Student: The target is the C-terminal part of a transcriptional regulatory protein from Enterobacterales: MKYIINLIITFDPDSRLLMLRDNDQLTIGLSKPGNRLLIELVKNNRNELTRETLIKHVWEDYGFSPSSATLSNHISELRKAFEALGVSKDILLTVPRVGFKMDAEIHPETKPPKEDGSVEMVAPRGYHE

The starting binder is a nanobody: QVQLVETGGGLVQPGGSLRLSCTASGFTFSNYFMNWVRQAPGKGLEWLSLINHRGTFISYADSVKGRFTISRDNAKNTLYLQMNSLQPDDTAVYFCARATGLLIGTGTVRGDHWGQGTQVTVSS

Modelled complex:
């Protein structure tokens, strides 16, 4: 599943890519841990995540034993990626003595055409059949 | 088709300066991140700098930080590299590259199109 972040970025976890929504020719690749980190932050948008939870889900569950500096470095890389695409670094907040929090408008990417956007939920004919 | 043409190289004394230009055609230049890279004789490619599509985000390799300045003029489809305080170790062929994959802060370069390069020689 792809995610639309702050209306201007597409995050594709399967390809480990961030790109501008209106310009898919501008892409930034994520490392495997960086991709998993962003997945955790997106799925828990606007909720605080502890350093311990992030380290467990992003590294330890995959057999790695990183330092706390490893997590901070990957957060810094995500902030740089967002800044390069034109989004404020405020999208990823440090929560003192706790960890990190993503603060964004996030929507799953659904049907691409706009003409059947919100109204496709109510199909006049084909839906009943 | 995509074309990138580097110009502005030449022979310069140590401590000198050069300004490289890269003219882009065949694609919408203002939609792409751009890089400068170089290749010294007998060496691999060394990433030097990145600039985003709007010129608002810039990154440099430690080896050139403070001496080189990347810029772009999207109205002219042109990328620039101002090189100051040149030293013999800066002798290389310099290429501009259109970015396709980017690991910010690691020095890893991924591009799908490169120019022919322009030679910079720093010699006393």
């Amino acid at each position: 599943m792809k995610y639309i972040i702050n209306l201007i970025i597409t995050f594709d976890p399967d390809s480990r890519l961030l790109m501008l929504r209106d310009n898919d020719q501008l892409t930034i690749g994520l490392s495997k841990p960086g991709n998993r980190l962003l997945i955790e932050l997106v799925k828990n948008n606007r909720n605080e995540l502890t350093r311990e939870t992030l380290i467990k889900h992003v590294w330890e569950d995959y057999g790695f034993s990183p330092s706390s500096a490893t997590l901070s470095n990957h957060i810094s890389e995500l902030r740089k990626a967002f800044e390069a695409l034109g989004v404020s670094k405020d999208i990823l907040l440090t929560v003192p003595r706790v960890g990190f929090k993503m603060d964004a408008e996030i929507h799953p990417e659904t049907k691409p055409p706009k003409e059947d956007g919100s109204v496709e939920m109510v199909a006049p004919r084909g839906y009943h059949e | 088709q995509v074309q990138l043409v580097e110009t502005g190289g030449g022979l310069v004394q140590p401590g000198g300066s050069l300004r490289l230009s890269c003219t882009a055609s065949g694609f919408t230049f203002s939609n792409y991140f751009m890089n400068w890279v170089r290749q010294a004789p007998g060496k691999g490619l060394e990433w030097l700098s990145l600039i985003n599509h709007r010129g608002t985000f810039i990154s440099y390799a430690d080896s050139v930080k403070g001496r080189f300045t990347i810029s772009r003029d999207n109205a002219k489809n042109t990328l620039y590299l101002q090189m100051n305080s040149l030293q013999p170790d800066d002798t290389a062929v310099y290429f501009c590259a259109r970015a396709t994959g980017l690991l910010i802060g690691t020095g890893t370069v991924r591009g799908d199109h490169w120019g022919q390069g322009t030679q910079v020689t720093v010699s006393s």

Where do they meet?

Tutor: At a target surface formed by a strand from Thr27 to Leu30, the preceding loop, and a helix face from Glu77 to Leu85. Numbering is sequential along each chain, without an antibody scheme. All the complexes are models, so structures and binding outcomes are computed rather than measured.

Student: In the binder's CDR3, Leu103 rests against target Gly29. Is Leu103 to Glu an upgrade?

Tutor: Yes, a large predicted upgrade, and it carries forward. Glu103 still rests against Gly29, so the contacts don't explain the gain. Perhaps a polar side chain suits these surroundings better.

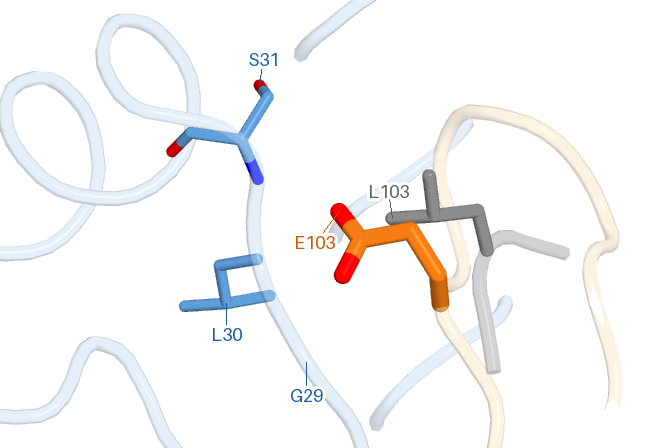
Leu103 to Glu near target Gly29, Leu30 and Ser31, with the old side chain gray, the new one orange and target residues blue. Throughout, dashed lines are the polar contacts of just the one model drawn; the description keeps to bonds found in a majority of the models.

Student: Binder Ile104 packs against target Ile28, Lys80 and Ala81 and shares a backbone hydrogen bond with Gly29. Does Ile104 to Asp compromise binding?

Tutor: Yes, predicted binding is severely compromised, so Ile104 stays. The mutant cannot be placed reliably on the target. A short, charged side chain probably fits poorly against the nonpolar surface between strand and helix.

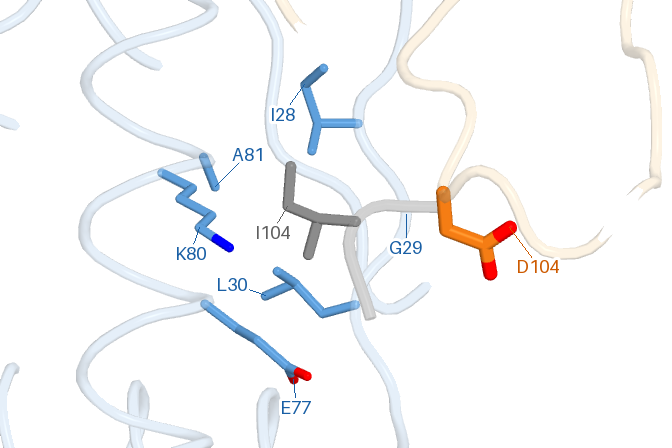
Ile104 to Asp, laid onto the earlier pose, near target Ile28, Lys80 and Ala81.

Student: In CDR2, Asn52 hydrogen-bonds to the backbone of target Ala84. What is expected of Asn52 to Met?

Tutor: Binding is likely impaired relative to the best design so far. Met52 touches target Ala84 and Leu85, but the binder shifts and its Phe33 leaves target Ile28. Methionine's side chain cannot donate that hydrogen bond, which may be the cost.

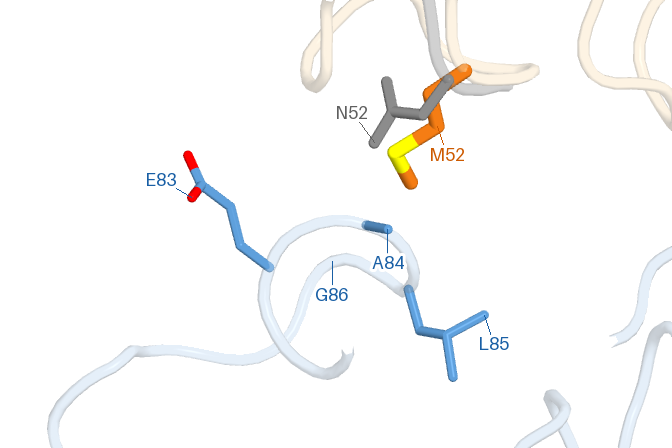
Asn52 to Met beside target Ala84 and Leu85.

Student: In CDR1, Phe33 contacts target Leu26, Ile28 and Ala84. Which way does affinity move with Phe33 to Leu?

Tutor: Upward, in the prediction, and the substitution is kept. Leu33 touches only Leu26, but the binder repositions: its Asn31 meets target Gln25, while its Asn52 and His53 hydrogen-bond to the target backbone at Glu83 and Leu85, respectively. A smaller side chain may let these neighbors settle closer.

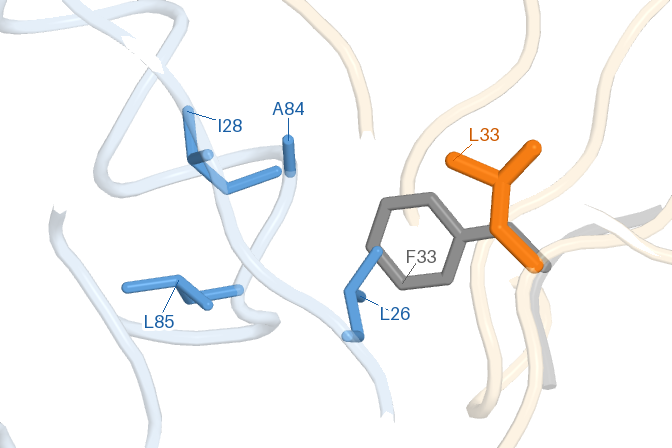
Phe33 to Leu near target Leu26, Ile28 and Ala84.

Student: Binder Asn31 touches target Asn23 and Gln25, with its backbone hydrogen-bonded to Asn23. Would binding be better or worse after Asn31 to Lys?

Tutor: Neither, it is expected to be similar, and Asn31 remains. Lysine keeps the same contacts despite a shift in pose, which may be why it is tolerated.

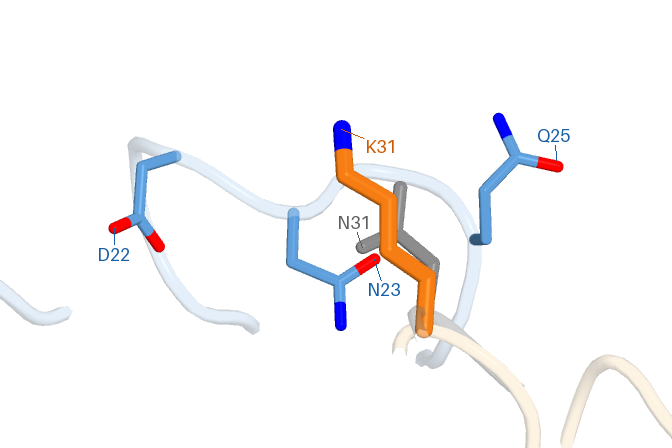
Asn31 to Lys beside target Asp22, Asn23 and Gln25.

Student: Binder Leu33 leans on target Leu26. Is Leu33 to Met an upgrade?

Tutor: No, it is a predicted sideways move, so Leu33 stays. The binder shifts, but methionine still meets Leu26, apparently doing the same nonpolar job.

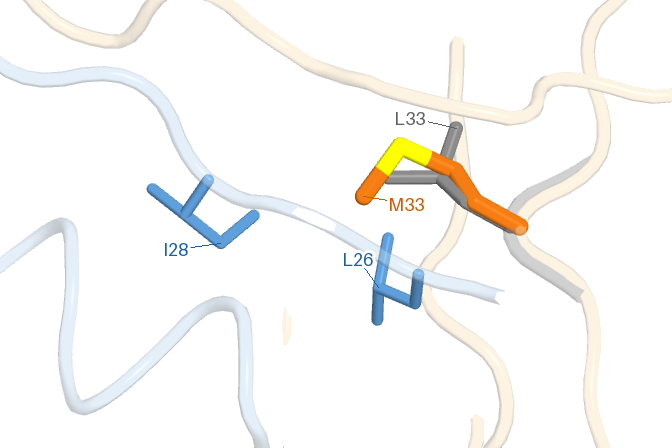
Leu33 to Met near target Leu26 and Ile28.

Student: Binder Glu103 lies against target Gly29. Tell me if Glu103 to Tyr compromises binding.

Tutor: Yes, modeled binding is weaker. In a shifted pose, tyrosine touches target Gly29 and Leu30 and hydrogen-bonds to Arg16 and the Leu30 backbone. Those added contacts don't explain the decline. Since leucine also trails glutamate, the negative charge may matter.

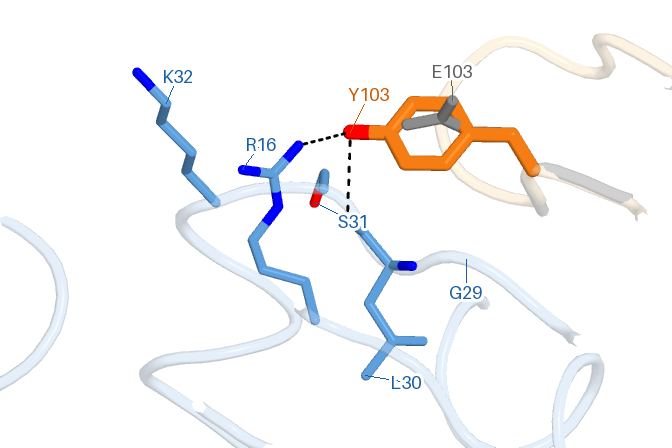
Glu103 to Tyr near target Arg16, Gly29, Leu30 and Lys32.

Student: Binder Leu102 pairs its backbone with target Thr27 and Gly29 and packs against Ile28. What is the expected outcome of Leu102 to Ile?

Tutor: Likely impaired, so Leu102 stays. Isoleucine makes the same contacts, leaving the cause unclear. Its branch sits nearer the backbone and might fit less comfortably.

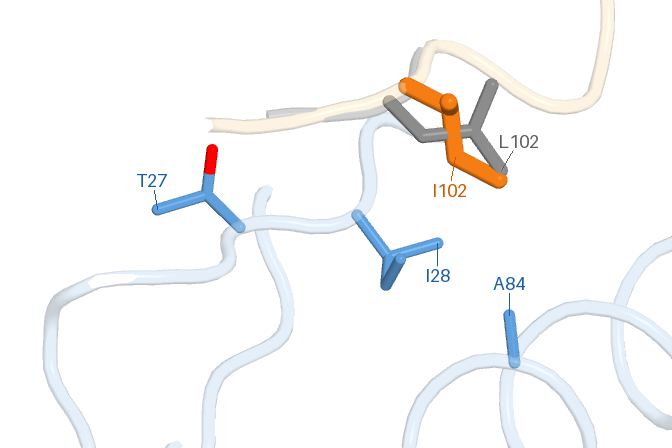
Leu102 to Ile near target Thr27, Ile28 and Ala84, with the earlier binder laid onto the new pose.

Student: Arg54 in CDR2 has no lasting contact with the target. Where does affinity go with Arg54 to Ile?

Tutor: Predicted affinity goes up, making this mutant the best design so far. The pose changes, and Ile54 only grazes target Gly86. That hardly explains the gain, though removing a long, positively charged side chain could contribute.

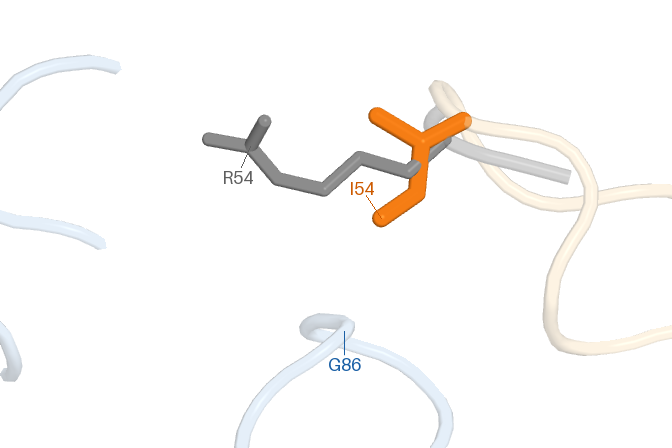
Arg54 to Ile near target Gly86.

Student: Binder Asn31 still contacts target Asn23 and Gln25. Would the binder do better or worse after Asn31 to Val?

Tutor: Worse, according to the prediction. Valine keeps the packing and backbone bond with Asn23 but loses Gln25. Binder His53 also leaves target Leu26, although binder Tyr32 and Asn52 gain packing against target Asn23 and Ala84. Asparagine and lysine both reach Gln25, suggesting that this contact helps.

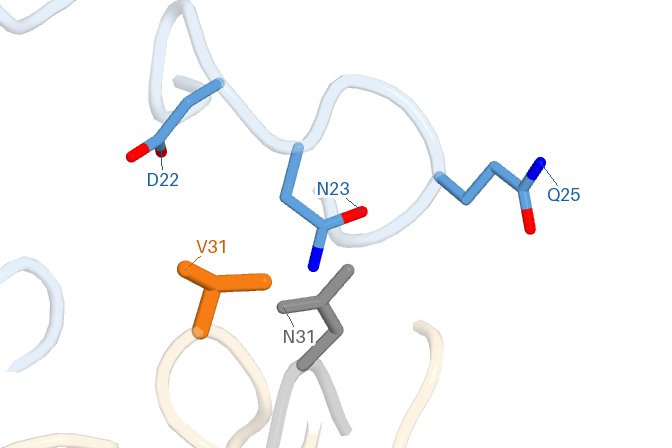
Asn31 to Val beside target Asp22, Asn23 and Gln25.

Student: In CDR3, the backbone of Thr100 hydrogen-bonds to both the backbone and side chain of target Thr27. Is Thr100 to Ser an upgrade?

Tutor: No, it is a large predicted downgrade. Of those bonds, only the one between backbones survives. The binder shifts, its Asn31 loses packing against target Asn23 and Gln25, and its Tyr32 trades packing against Gln25 for contacts with Asn23. Binder Asn52 gains packing against target Ala84. Threonine's extra bulk may help hold the loops in place.

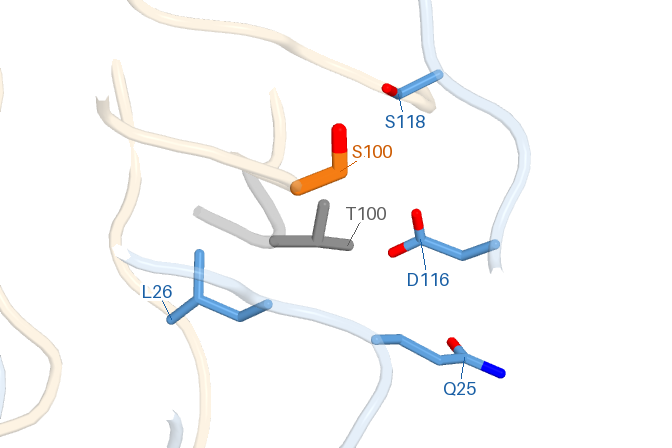
Thr100 to Ser near target Gln25 and Leu26, with the earlier binder laid onto the new pose.

Student: Then binder Thr100 stays, with its bonds to target Thr27. Does Thr100 to Phe compromise binding?

Tutor: No, predicted binding is intact, though the substitution isn't kept. Phenylalanine also retains only the bond between backbones, and binder Arg110 loses its bond to Thr27. So serine's trouble probably lies in its small size more than in the missing hydrogen bond.

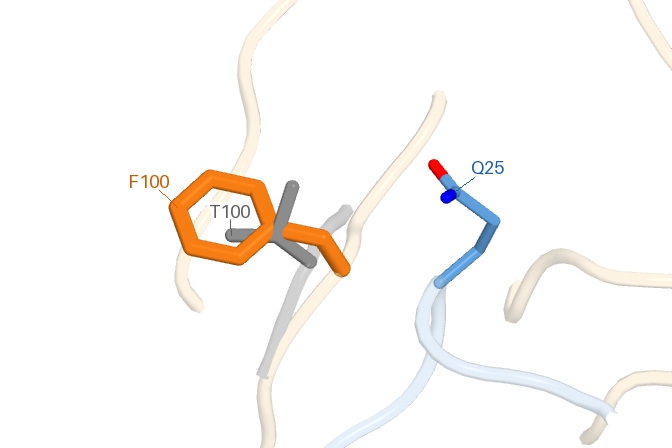
Thr100 to Phe near target Gln25.

Student: Binder Gly105 brushes target Gly29 and Glu77. What should I expect from Gly105 to Arg?

Tutor: Binding is likely comparable to the best design so far, and glycine remains. Arginine lies against Glu77 in an altered pose. Any attraction between their charges may be offset by the cost of restraining a flexible side chain.

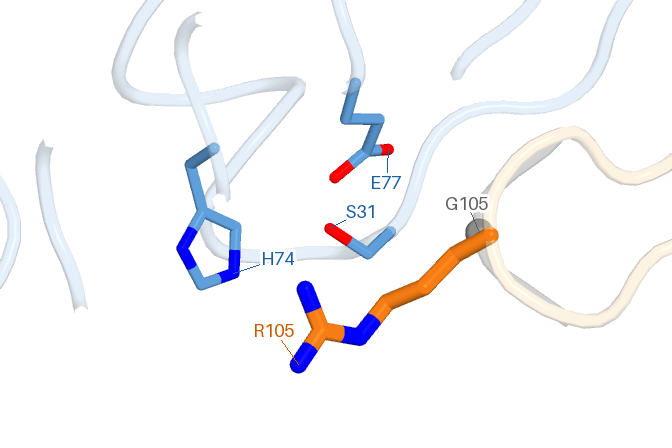
Gly105 to Arg near target Ser31, His74 and Glu77.

Student: Arg110 in CDR3 hydrogen-bonds to target Thr27. Which direction does affinity move with Arg110 to His?

Tutor: Computed affinity stays put, and Arg110 is retained. Histidine finds no stable target contact, the binder shifts, and its Glu103 leaves target Gly29. Both lost contacts therefore seem dispensable.

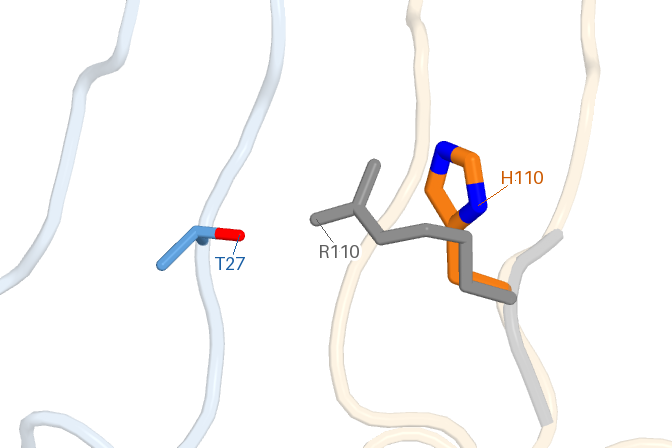
Arg110 to His near target Thr27.

Student: Binder Leu102 still lies along target Thr27, Ile28 and Gly29. Now that the binder carries Ile54, is binding better or worse after Leu102 to Ile?

Tutor: Worse again in the prediction. The backbone bonds and Ile28 packing persist, so the contacts offer no explanation. Seeing this in both backgrounds suggests a preference for leucine's shape.

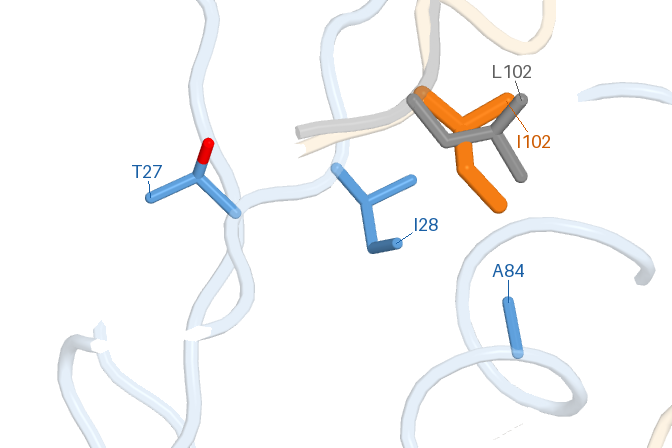
Leu102 to Ile beside target Thr27, Ile28 and Ala84.

Student: Is Gly105 to Ser an upgrade, where the binder's glycine just skims target Gly29 and Glu77?

Tutor: No, it is modeled as a sideways move, and Gly105 stays. The pose shifts, and serine lightly touches target Gly29, Ser31 and Glu77. With arginine also tolerated, this position appears to have room to spare.

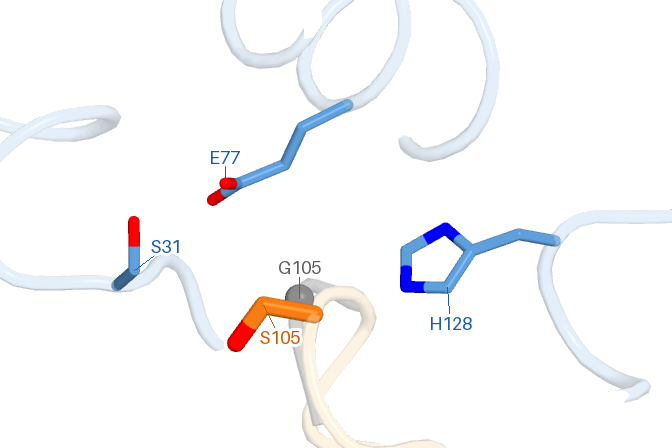
Gly105 to Ser near target Ser31 and Glu77, with the earlier binder laid onto the new pose.

Student: Binder Ile104 now nestles against target Ile28, Glu77, Lys80 and Ala81, with its backbone bonded to Gly29. Tell me if Ile104 to Glu compromises binding.

Tutor: Yes, predicted binding falls sharply. Glutamate keeps the backbone bond and touches Lys80 and Ala81, but loses Ile28 and Glu77. As the binder shifts, its Asn52 and Phe57 gain packing against the helix, while its Asn31 and His53 lose target Gln25 and Leu20, respectively. As with aspartate, burying a charge is the likely penalty, even with Lys80 nearby.

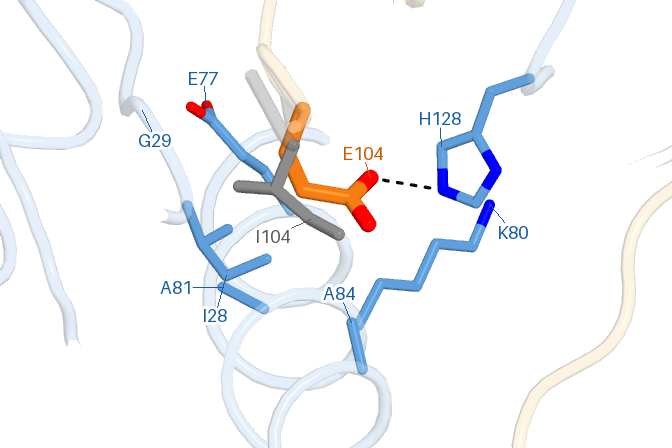
Ile104 to Glu near target Ile28, Glu77, Lys80 and Ala81, with the earlier binder laid onto the new pose.

Student: Which design ranks highest overall?

Tutor: The one combining Leu103 to Glu, Phe33 to Leu and Arg54 to Ile. It is predicted to bind far better than the start, and its interface is modeled with confidence.

Its sequence is: QVQLVETGGGLVQPGGSLRLSCTASGFTFSNYLMNWVRQAPGKGLEWLSLINHIGTFISYADSVKGRFTISRDNAKNTLYLQMNSLQPDDTAVYFCARATGLEIGTGTVRGDHWGQGTQVTVSS

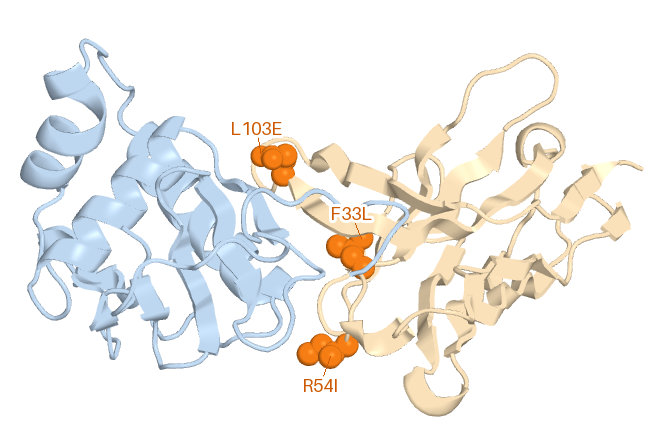
The final complex, with the target pale blue, the binder pale orange and its substituted Leu33, Ile54 and Glu103 side chains as orange spheres.

Student: What does this target want from a binder?

Tutor: The predictions favor a CDR3 whose backbone pairs with target Thr27 and Gly29 through binder positions 100, 102 and 104. They favor nonpolar Ile104 between strand and helix, leucine at 102 against target Ile28, glutamate at 103, and more bulk than serine at 100.

In the binder's other loops, they favor leucine or methionine at 33 against target Leu26, a side chain at 31 that reaches target Gln25, and Asn52 bonding to the backbone of target Ala84. Isoleucine is preferred to arginine at 54. Binder Tyr32, His53 and Phe57 also line the interface, but no mutant tests them, while positions 105 and 110 tolerate the substitutions tried.

Above all, the predictions argue against acidic residues at binder position 104 and serine at 100. They also disfavor valine at 31, phenylalanine at 33, methionine at 52, isoleucine at 102, and leucine or tyrosine at 103, even where these make extra contacts.